# Engineering a minibinder for a CheX-like domain

The target was a chemotaxis phosphatase CheX-like domain-containing protein from Bacillota: MAFQHIDSFVEAVYTVFAKMLNPELKEVKAGKPFFNEDPLRSYEIAVLVGVLGDIHGQVICGMTEETARNIISRMLEMPIEEIDEMGKSAICELKNIIIGNASTNLSHVGYKCLITPPLIMMNGQVPSFLEHVDTALAIPIVTPYGEVEINLSLRKDDLAS

The starting design was a helical minibinder of 63 residues: MKSFIEFFREILKEAKENGMDSEEFVKLLLEKMGYDLDSEEGKETFEYLMSPEMKEIVEKLLQ

Backbone model:
């Protein structure tokens, strides 16, 4: 039911990112999808990645600061107490994990895509070159560390010739 | 007033028009995204994007 009337390539990208956030999850249990017109400014922590190749667009993982700390602590196997200067270093470590895992996993399901370095936005602070994002399909996922909303704005057009 | 994909398309167009190879394109991309290529983080991100799997995808985009 949750994915009825959602294109299969959108579901594939969602599943890749959802499993990255909860790697021990045997089955991804998605919350109810909804449309989000402002995913860049809706969250305390937003992580944007571009998806380029067979699928084009962006994915924005939105969460609270507490959820972000818990996920980063799990991924790095070290405690993260605050998202300040030390938290910025931890977010840089997350960048490498996101890039490597997302591209590989999309390739395994048949989509050859470049995953751009993530942009990490805190408390609605958005770089000036990103003033607009298309309305996104937001699909929540509950993880052991908190809820994340995965926002997808994806197309299957030929970006490059 | 750009979305991320429009931002990327402009960089890709510039790379193709100037005949950039994959290394030049990745450097341009990272600089446009605000990375300092002389920093440790910038160097690590660059090395990742030049990994064999990512480089293959970049080369396809530049065709």
């Amino acid at each position: 039911m949750a994915f009825q009337h959602i294109d299969s390539f959108v579901e594939a990208v969602y599943t890749v990112f959802a499993k990255m956030l909860n790697p021990e999850l045997k089955e991804v249990k998605a919350g109810k999808p909804f449309f989000n017109e402002d995913p860049l400014r809706s969250y305390e922590i937003a992580v944007l990645v571009g998806v380029l190749g067979d699928i084009h667009g962006q994915v924005i993982c939105g969460m609270t600061e507490e959820t972000a700390r818990n996920i980063i602590s799990r991924m790095l196997e070290m405690p993260i107490e605050e998202i300040d200067e030390m938290g910025k270093s931890a977010i840089c470590e997350l960048k490498n994990i996101i890039i490597g895992n997302a591209s590989t996993n999309l390739s395994h399901v048949g989509y050859k895509c470049l995953i751009t370095p993530p942009l990490i936005m805190m408390n609605g602070q958005v770089p000036s070159f990103l003033e607009h994002v298309d309305t996104a399909l937001a699909i929540p996922i509950v993880t052991p560390y908190g809820e994340v909303e995965i926002n997808l704005s994806l197309r299957k057009d030929d970006l490059a010739s | 007033m750009k979305s991320f994909i429009e931002f990327f398309r402009e960089i890709l167009k510039e790379a193709k028009e100037n005949g950039m190879d994959s290394e030049e394109f990745v450097k341009l991309l990272l600089e446009k995204m605000g990375y300092d290529l002389d920093s440790e983080e910038g160097k690590e991100t660059f090395e990742y994007l030049m990994s064999p799997e990512m480089k293959e995808i970049v080369e396809k985009l530049l065709q």

The site combined hydrophobic strand residues of the target, including Leu48, Leu52 and Leu114, with loops bearing Pro117 and Phe129. The binder approached it with four helices and formed a salt bridge from its Glu41 to target Lys95. All structures and binding outcomes described here were computed, not measured.

Each variant was compared with its parent, the best design up to that point. Residues belong to the binder unless identified as the target's.

## Variant 1

Valine was put in place of Ile5, which lay against target Leu52 and Leu159, and isoleucine in place of Leu61, which touched target Leu114. The pair was expected to make little difference, and the parent was kept. Val5 only grazed the target, while Ile61 met target Leu52 and Gly53, so a loss and a gain may have balanced.

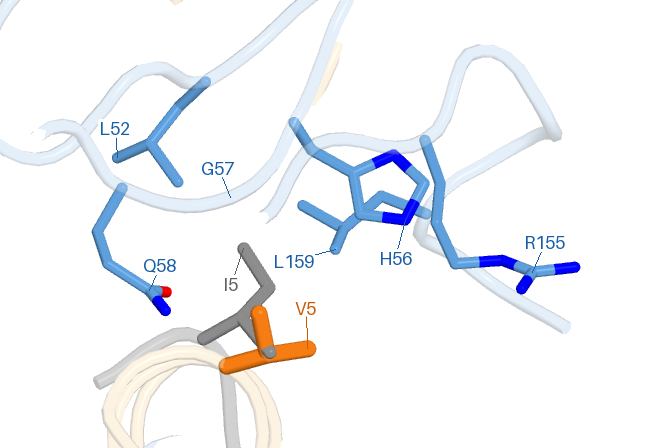
Valine (orange) in place of Ile5 (gray), with target residues including Leu52, His56 and Leu159 in blue. Each close-up shows one of several predicted models, with close polar atoms joined by dashes; only those that persist from model to model count as bonds in the text.

## Variant 2

This variant had lysine in place of Ile5 and phenylalanine in place of both Leu12 and Leu61. Ile5 and Leu61 had contacted target leucines, whereas Leu12 had scarcely reached target Ala160. The mutations were expected to hurt. The binder could not be placed reliably, leaving no contacts to explain the result.

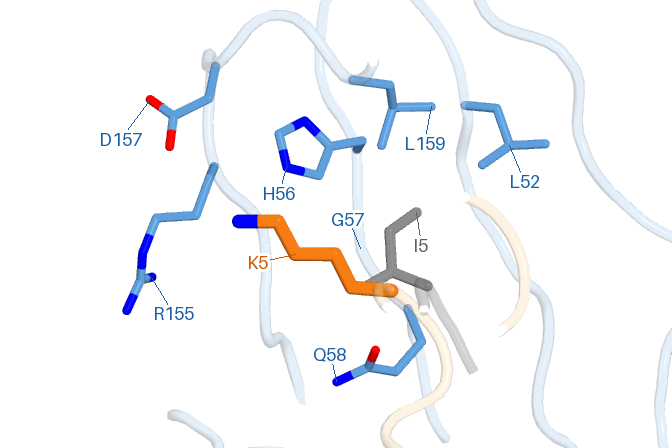
Lysine in place of Ile5, with target Leu52, Arg155 and Leu159.

## Variant 3

Tryptophan went in place of Lys16 and alanine in place of Glu44, residues that had brushed target Ala160 and Asn96, respectively. Predicted binding stayed about level, and neither was retained. Trp16 rested on target Ala160 and Ala44 remained marginal, suggesting that these peripheral contacts mattered little.

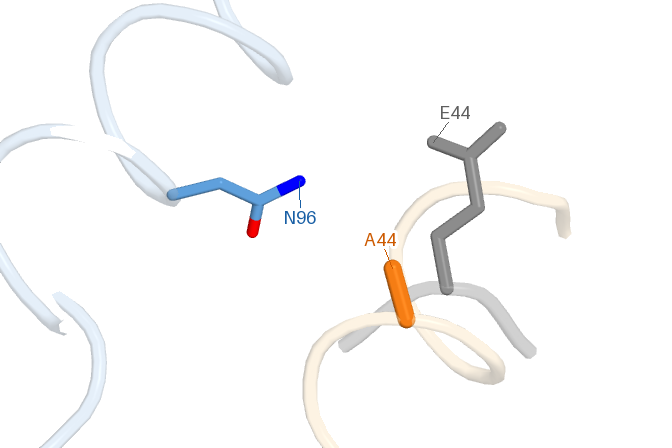
Alanine in place of Glu44, with target Asn96.

## Variant 4

Aspartate in place of Leu12 accompanied glutamine in place of Glu41 and phenylalanine in place of Leu61. The old residues had, respectively, skimmed target Ala160, paired with target Lys95 and touched target Leu114. This combination was expected to hurt, and no dependable binding geometry emerged. Variant 2 had also altered position 12 and introduced Phe61, making both suspect without isolating either.

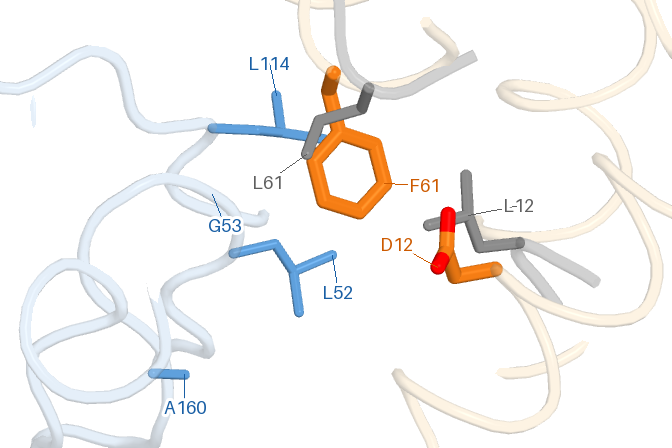
Phenylalanine in place of Leu61 and aspartate in place of Leu12, with target Leu52, Leu114 and Ala160.

## Variant 5

The mutations were threonine in place of Ser3, glutamine in place of Thr45 and asparagine in place of Met54. Ser3 had grazed target Leu130 and His132, Thr45 had touched target Pro117, and Met54 had met target Ser103. Together they were expected to help greatly, and this variant became the parent.

Thr3 settled against target His132, Gln45 kept the proline contact, and Asn54 reached target Leu114. The unchanged Tyr48 exchanged a hydrogen bond to the backbone of target Ile99 for one to that of Ile115. The binder may have seated itself better, although no single mutation could be credited.

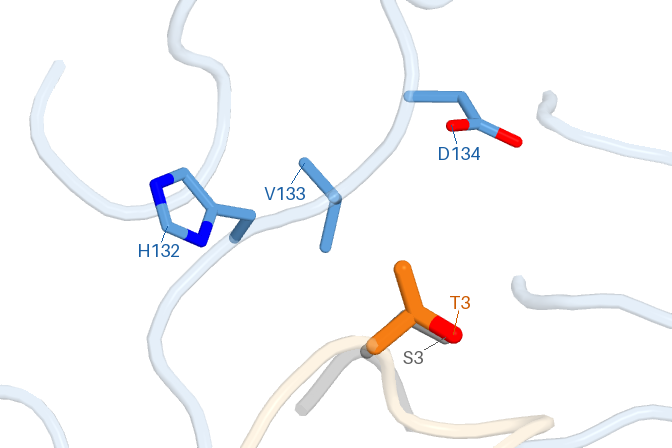
Threonine in place of Ser3, with target His132, Val133 and Asp134.

## Variant 6

Tyrosine was put in place of Leu49, which covered target Leu114 and Pro117, and asparagine in place of Glu56, which formed a salt bridge with target Lys112. The pair was expected to hurt severely. Tyr49 hydrogen-bonded to the target backbone at Ile115 and Thr116, but Tyr48 lost its own bond there and the salt bridge disappeared. Crowding by the ring, loss of charge pairing, or both could have been responsible.

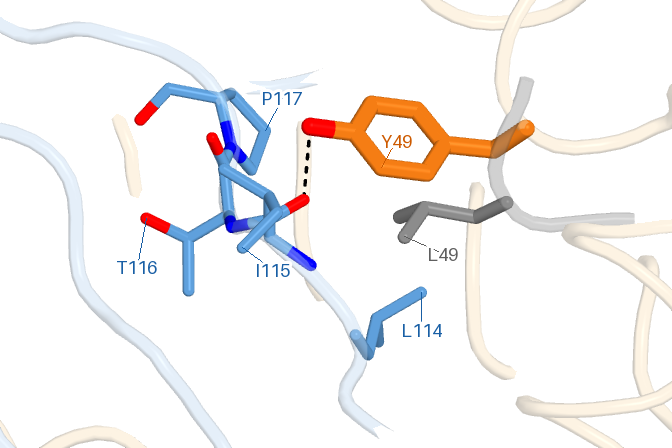
Tyrosine in place of Leu49, with target Leu114 through Pro117.

## Variant 7

This variant carried tyrosine in place of Phe4, methionine in place of Arg9 and arginine in place of Gln45. Phe4 had nestled among target Leu48, Gly50, Thr116 and Leu130, Arg9 had hydrogen-bonded to the backbone of target Leu159, and Gln45 had touched target Pro117. The set was expected to hurt greatly.

Tyr4 and Arg45 gained hydrogen bonds to target Thr116 and Asn96, respectively, while Met9 kept only a packing contact. The lost backbone bond, or the cost of burying new polar groups, may have outweighed the gains.

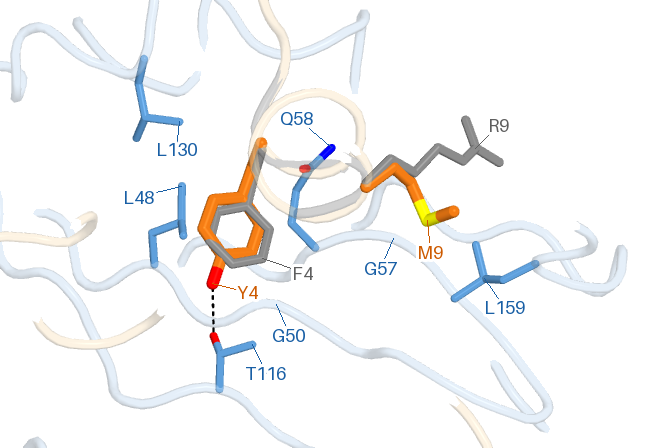
Tyrosine in place of Phe4 and methionine in place of Arg9, with target Leu48, Thr116 and Leu159.

## Variant 8

Serine went in place of Thr3, glutamate in place of Ile5 and methionine in place of Leu61. Thr3 had touched target His132, Ile5 had met target His56, Gly57 and Leu159, and Leu61 had made only glancing contacts. The changes were expected neither to help nor to hurt, so the parent stood. Glu5 formed a hydrogen bond to target His56 and a salt bridge to target Arg155, perhaps compensating for lost packing.

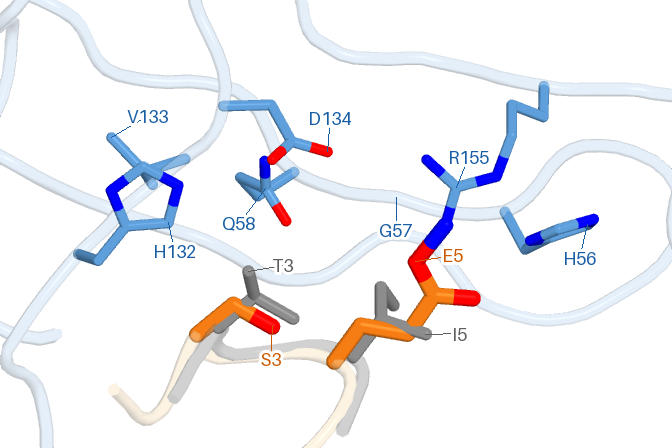
Glutamate in place of Ile5 and serine in place of Thr3, with target His56, His132 and Arg155.

## Variant 9

Tryptophan was put in place of Phe8, which lay on target Leu52 and Leu159, and leucine in place of Glu53, which hardly reached target Thr104. These mutations were expected to hurt. Leu53 gained contact with target Ser103 and Thr104, and Trp8 extended to target Thr116, which Phe4 no longer touched. The larger ring may have disturbed its neighbours.

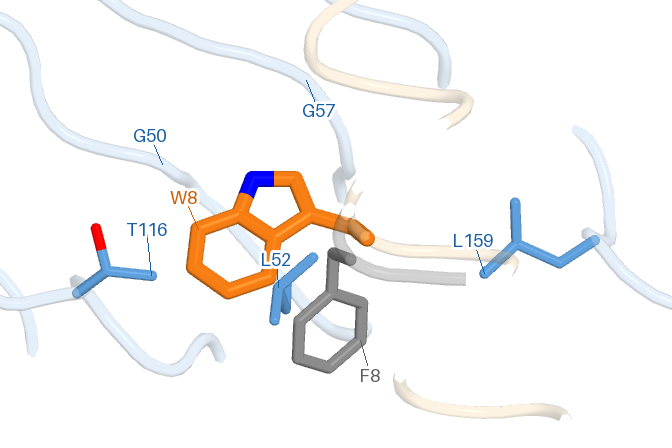
Tryptophan in place of Phe8, with target Gly50, Leu52 and Thr116.

## Variant 10

Glycine in place of Lys2 was paired with tryptophan in place of Asn54. Lys2 had made main-chain hydrogen bonds with target Glu131 and His132, and Asn54 had touched target Leu114. The variant was expected to hurt binding badly. Gly2 lost the bond to target His132, and although Trp54 spread over more surface, the Glu41 salt bridge broke. A looser backbone or excess bulk might have unseated the binder.

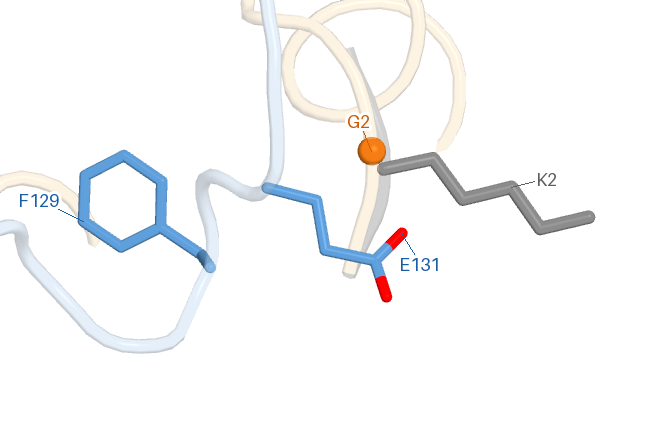
Glycine in place of Lys2, with target Phe129 and Glu131.

## Variant 11

Here lysine stood in place of Ile5, glutamate in place of Phe7 and tyrosine in place of Glu53. Ile5 had contacted target His56, Gly57 and Leu159, Phe7 had leaned on target Phe129, and Glu53 had grazed target Thr104. The combination was expected to hurt. Lys5 sat near the similarly charged target Arg155, Glu7 largely withdrew from target Phe129, and Tyr53 found no lasting partner. Repulsion and lost packing were plausible causes.

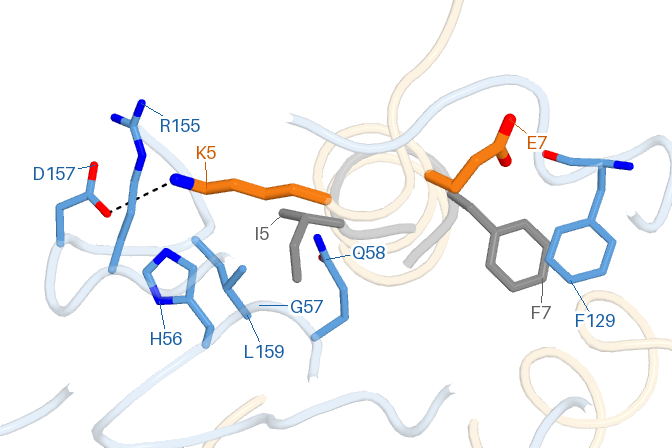
Lysine in place of Ile5 and glutamate in place of Phe7, with target His56, Phe129 and Arg155.

## Variant 12

Leucine went in place of Ile5, glutamate in place of Lys13 and phenylalanine in place of Tyr48. Ile5 had lain by target His56, Gly57 and Leu159, Lys13 had lacked a stable contact, and Tyr48 had bonded to the backbone of target Ile115. Together the mutations were expected to hurt. Leu5 lost target Leu159, and Phe48 hardly engaged the target. Removing the hydroxyl, and with it the hydrogen bond, probably contributed.

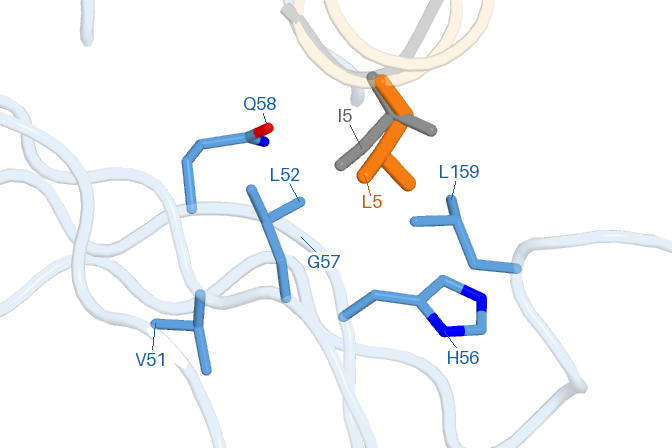
Leucine in place of Ile5, with target His56, Gly57 and Leu159.

## Variant 13

This variant had serine in place of Met1, tyrosine in place of Phe7 and aspartate in place of Glu41. Met1 had contacted target Phe129 and Glu131, Phe7 had shared that phenylalanine, and Glu41 had paired with target Lys95. No appreciable change was expected, and the parent remained. Ser1 made only faint contact, but Tyr7 and Asp41 preserved the aromatic packing and salt bridge, which may explain the tolerance.

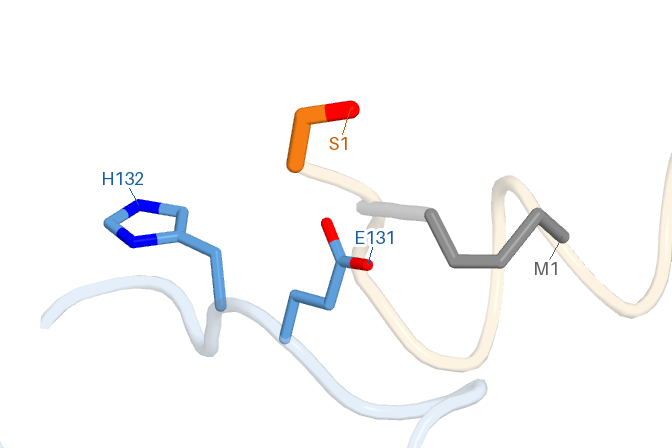
Serine in place of Met1, with target Glu131 and His132 and the old binder laid onto the new pose.

## Variant 14

Serine in place of Met1 was next combined with asparagine in place of Phe7. Both old side chains had rested on target Phe129. The pair was expected to help and was carried into a new parent. Ser1 touched target Glu131, while Asn7 hydrogen-bonded to the backbone of target Phe129. The binder's Phe4, Ile11 and Met33 also reached that phenylalanine, suggesting that the smaller residues allowed a closer fit.

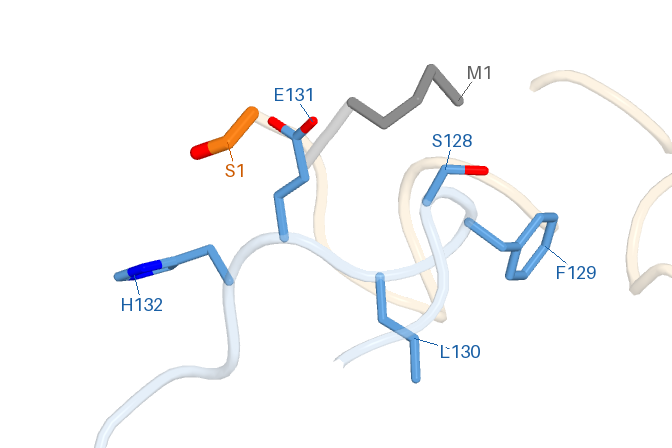
Serine in place of Met1, with target Ser128 through His132.

## Variant 15

Valine was put in place of Ser22, which had no consistent target contact, and arginine in place of Tyr48, which touched target Ile99 and bonded to target Ile115. The mutations were expected to help, and the variant became the parent. Arg48 lay against target Ile99 and hydrogen-bonded to the target backbone at Ile115 and Thr116. Its long side chain, rich in donors, suited backbone carbonyls and was the likelier contributor, since Val22 stayed off the interface.

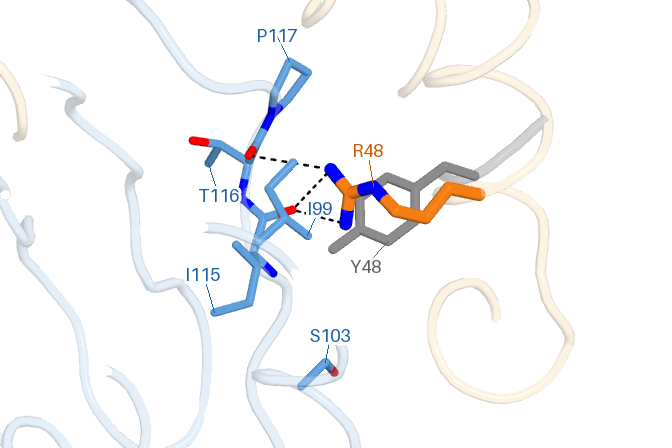
Arginine in place of Tyr48, with target Ile99, Ile115 and Thr116.

## Variant 16

Methionine went in place of Asn7, which bonded to the backbone of target Phe129, and aspartate in place of Lys32, which brushed the same residue. The expected effect was neutral, and the parent was kept. Met7 retained packing without the hydrogen bond, implying that the bond was dispensable, while Asp32 remained peripheral.

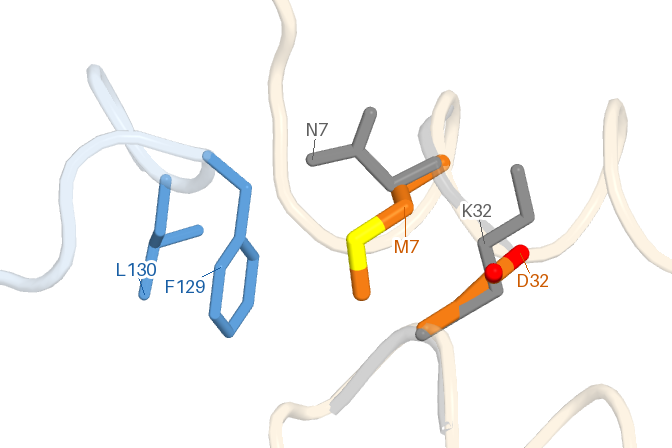
Methionine in place of Asn7 and aspartate in place of Lys32, with target Phe129 and Leu130.

## Variant 17

Histidine in place of Phe4 accompanied arginine in place of Glu53. Phe4 had contacted target Leu48, Gly50, Gln58, Phe129 and Leu130, while Glu53 had skimmed the target helix around Thr104. Binding was expected to change little, so the parent stayed. His4 left the hydrophobic patch for target His132, and Ile5 gained target Ser153, Leu154 and Arg155. This may have compensated, but the contacts did not fully explain the tolerance.

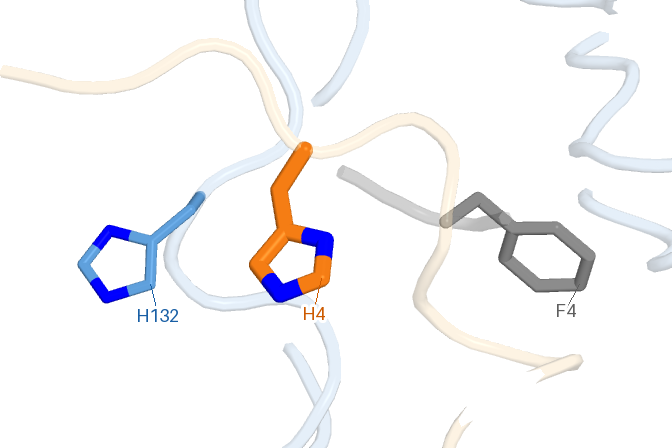
Histidine in place of Phe4, with target His132 and the old binder laid onto the new pose.

## Variant 18

Glutamate was put in place of Lys32, which grazed target Phe129, and tyrosine in place of Arg48, which touched target Ile99 and bonded to target Ile115 and Thr116. The pair was expected to hurt. Glu32 met target Phe129, but Tyr48 held only target Ile115. Because an acidic residue at position 32 had been tolerated in variant 16, loss of arginine was the likelier cause.

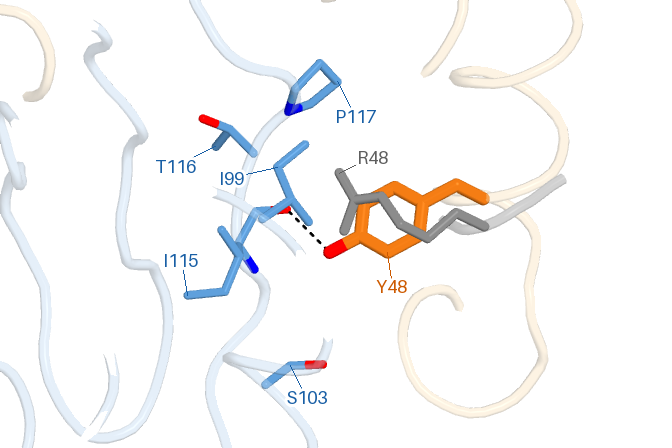
Tyrosine in place of Arg48, with target Ile99, Ile115 and Thr116.

## The resulting design

Variant 15 was the best overall, with predicted binding far better than that of the starting design: SKTFIENFREILKEAKENGMDVEEFVKLLLEKMGYDLDSEEGKEQFERLMSPENKEIVEKLLQ

It carried Thr3, Gln45 and Asn54 from variant 5, Ser1 and Asn7 from variant 14, and its own Val22 and Arg48.

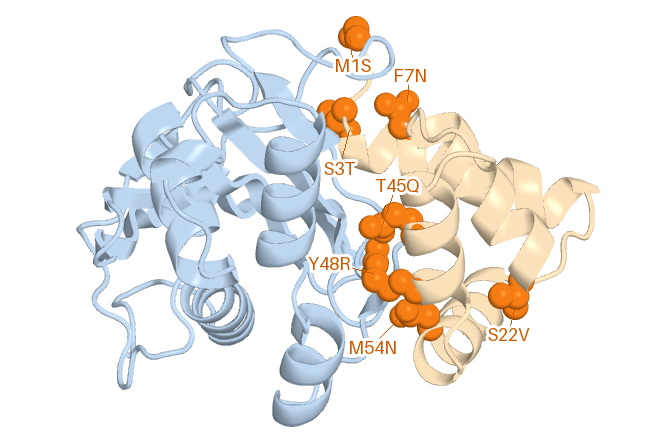
The final complex, with the target pale blue, the binder pale orange and side chains that differ from the start as orange spheres.

## What the target wanted from a binder

The predictions favored hydrophobic packing combined with hydrogen bonds to the target's backbone. Phe4, Ile5 and Phe8 covered the target strands around Leu48, Leu52 and Gly57. Leu29, Leu30, Met33, Tyr35, Gln45 and Leu49 surrounded target Pro117, while Asn54 and Ile57 met target Leu114.

Position 48 favored a hydrogen-bond donor, with arginine apparently preferable to tyrosine. Arg9 and Tyr35 supplied further backbone bonds, and either acidic residue at position 41 could pair with target Lys95. Position 7 accepted varied uncharged side chains that kept contact with target Phe129.

The predictions disfavored variants with larger aromatic residues at positions 8, 49, 54 or 61, glycine at position 2, or lysine at position 5, near target Arg155. Tyrosine at position 4 also appeared in a poor variant, although histidine was tolerated. Since mutations always came in groups, these preferences remained inferences. New contacts often brought no predicted benefit when they came at the expense of existing ones.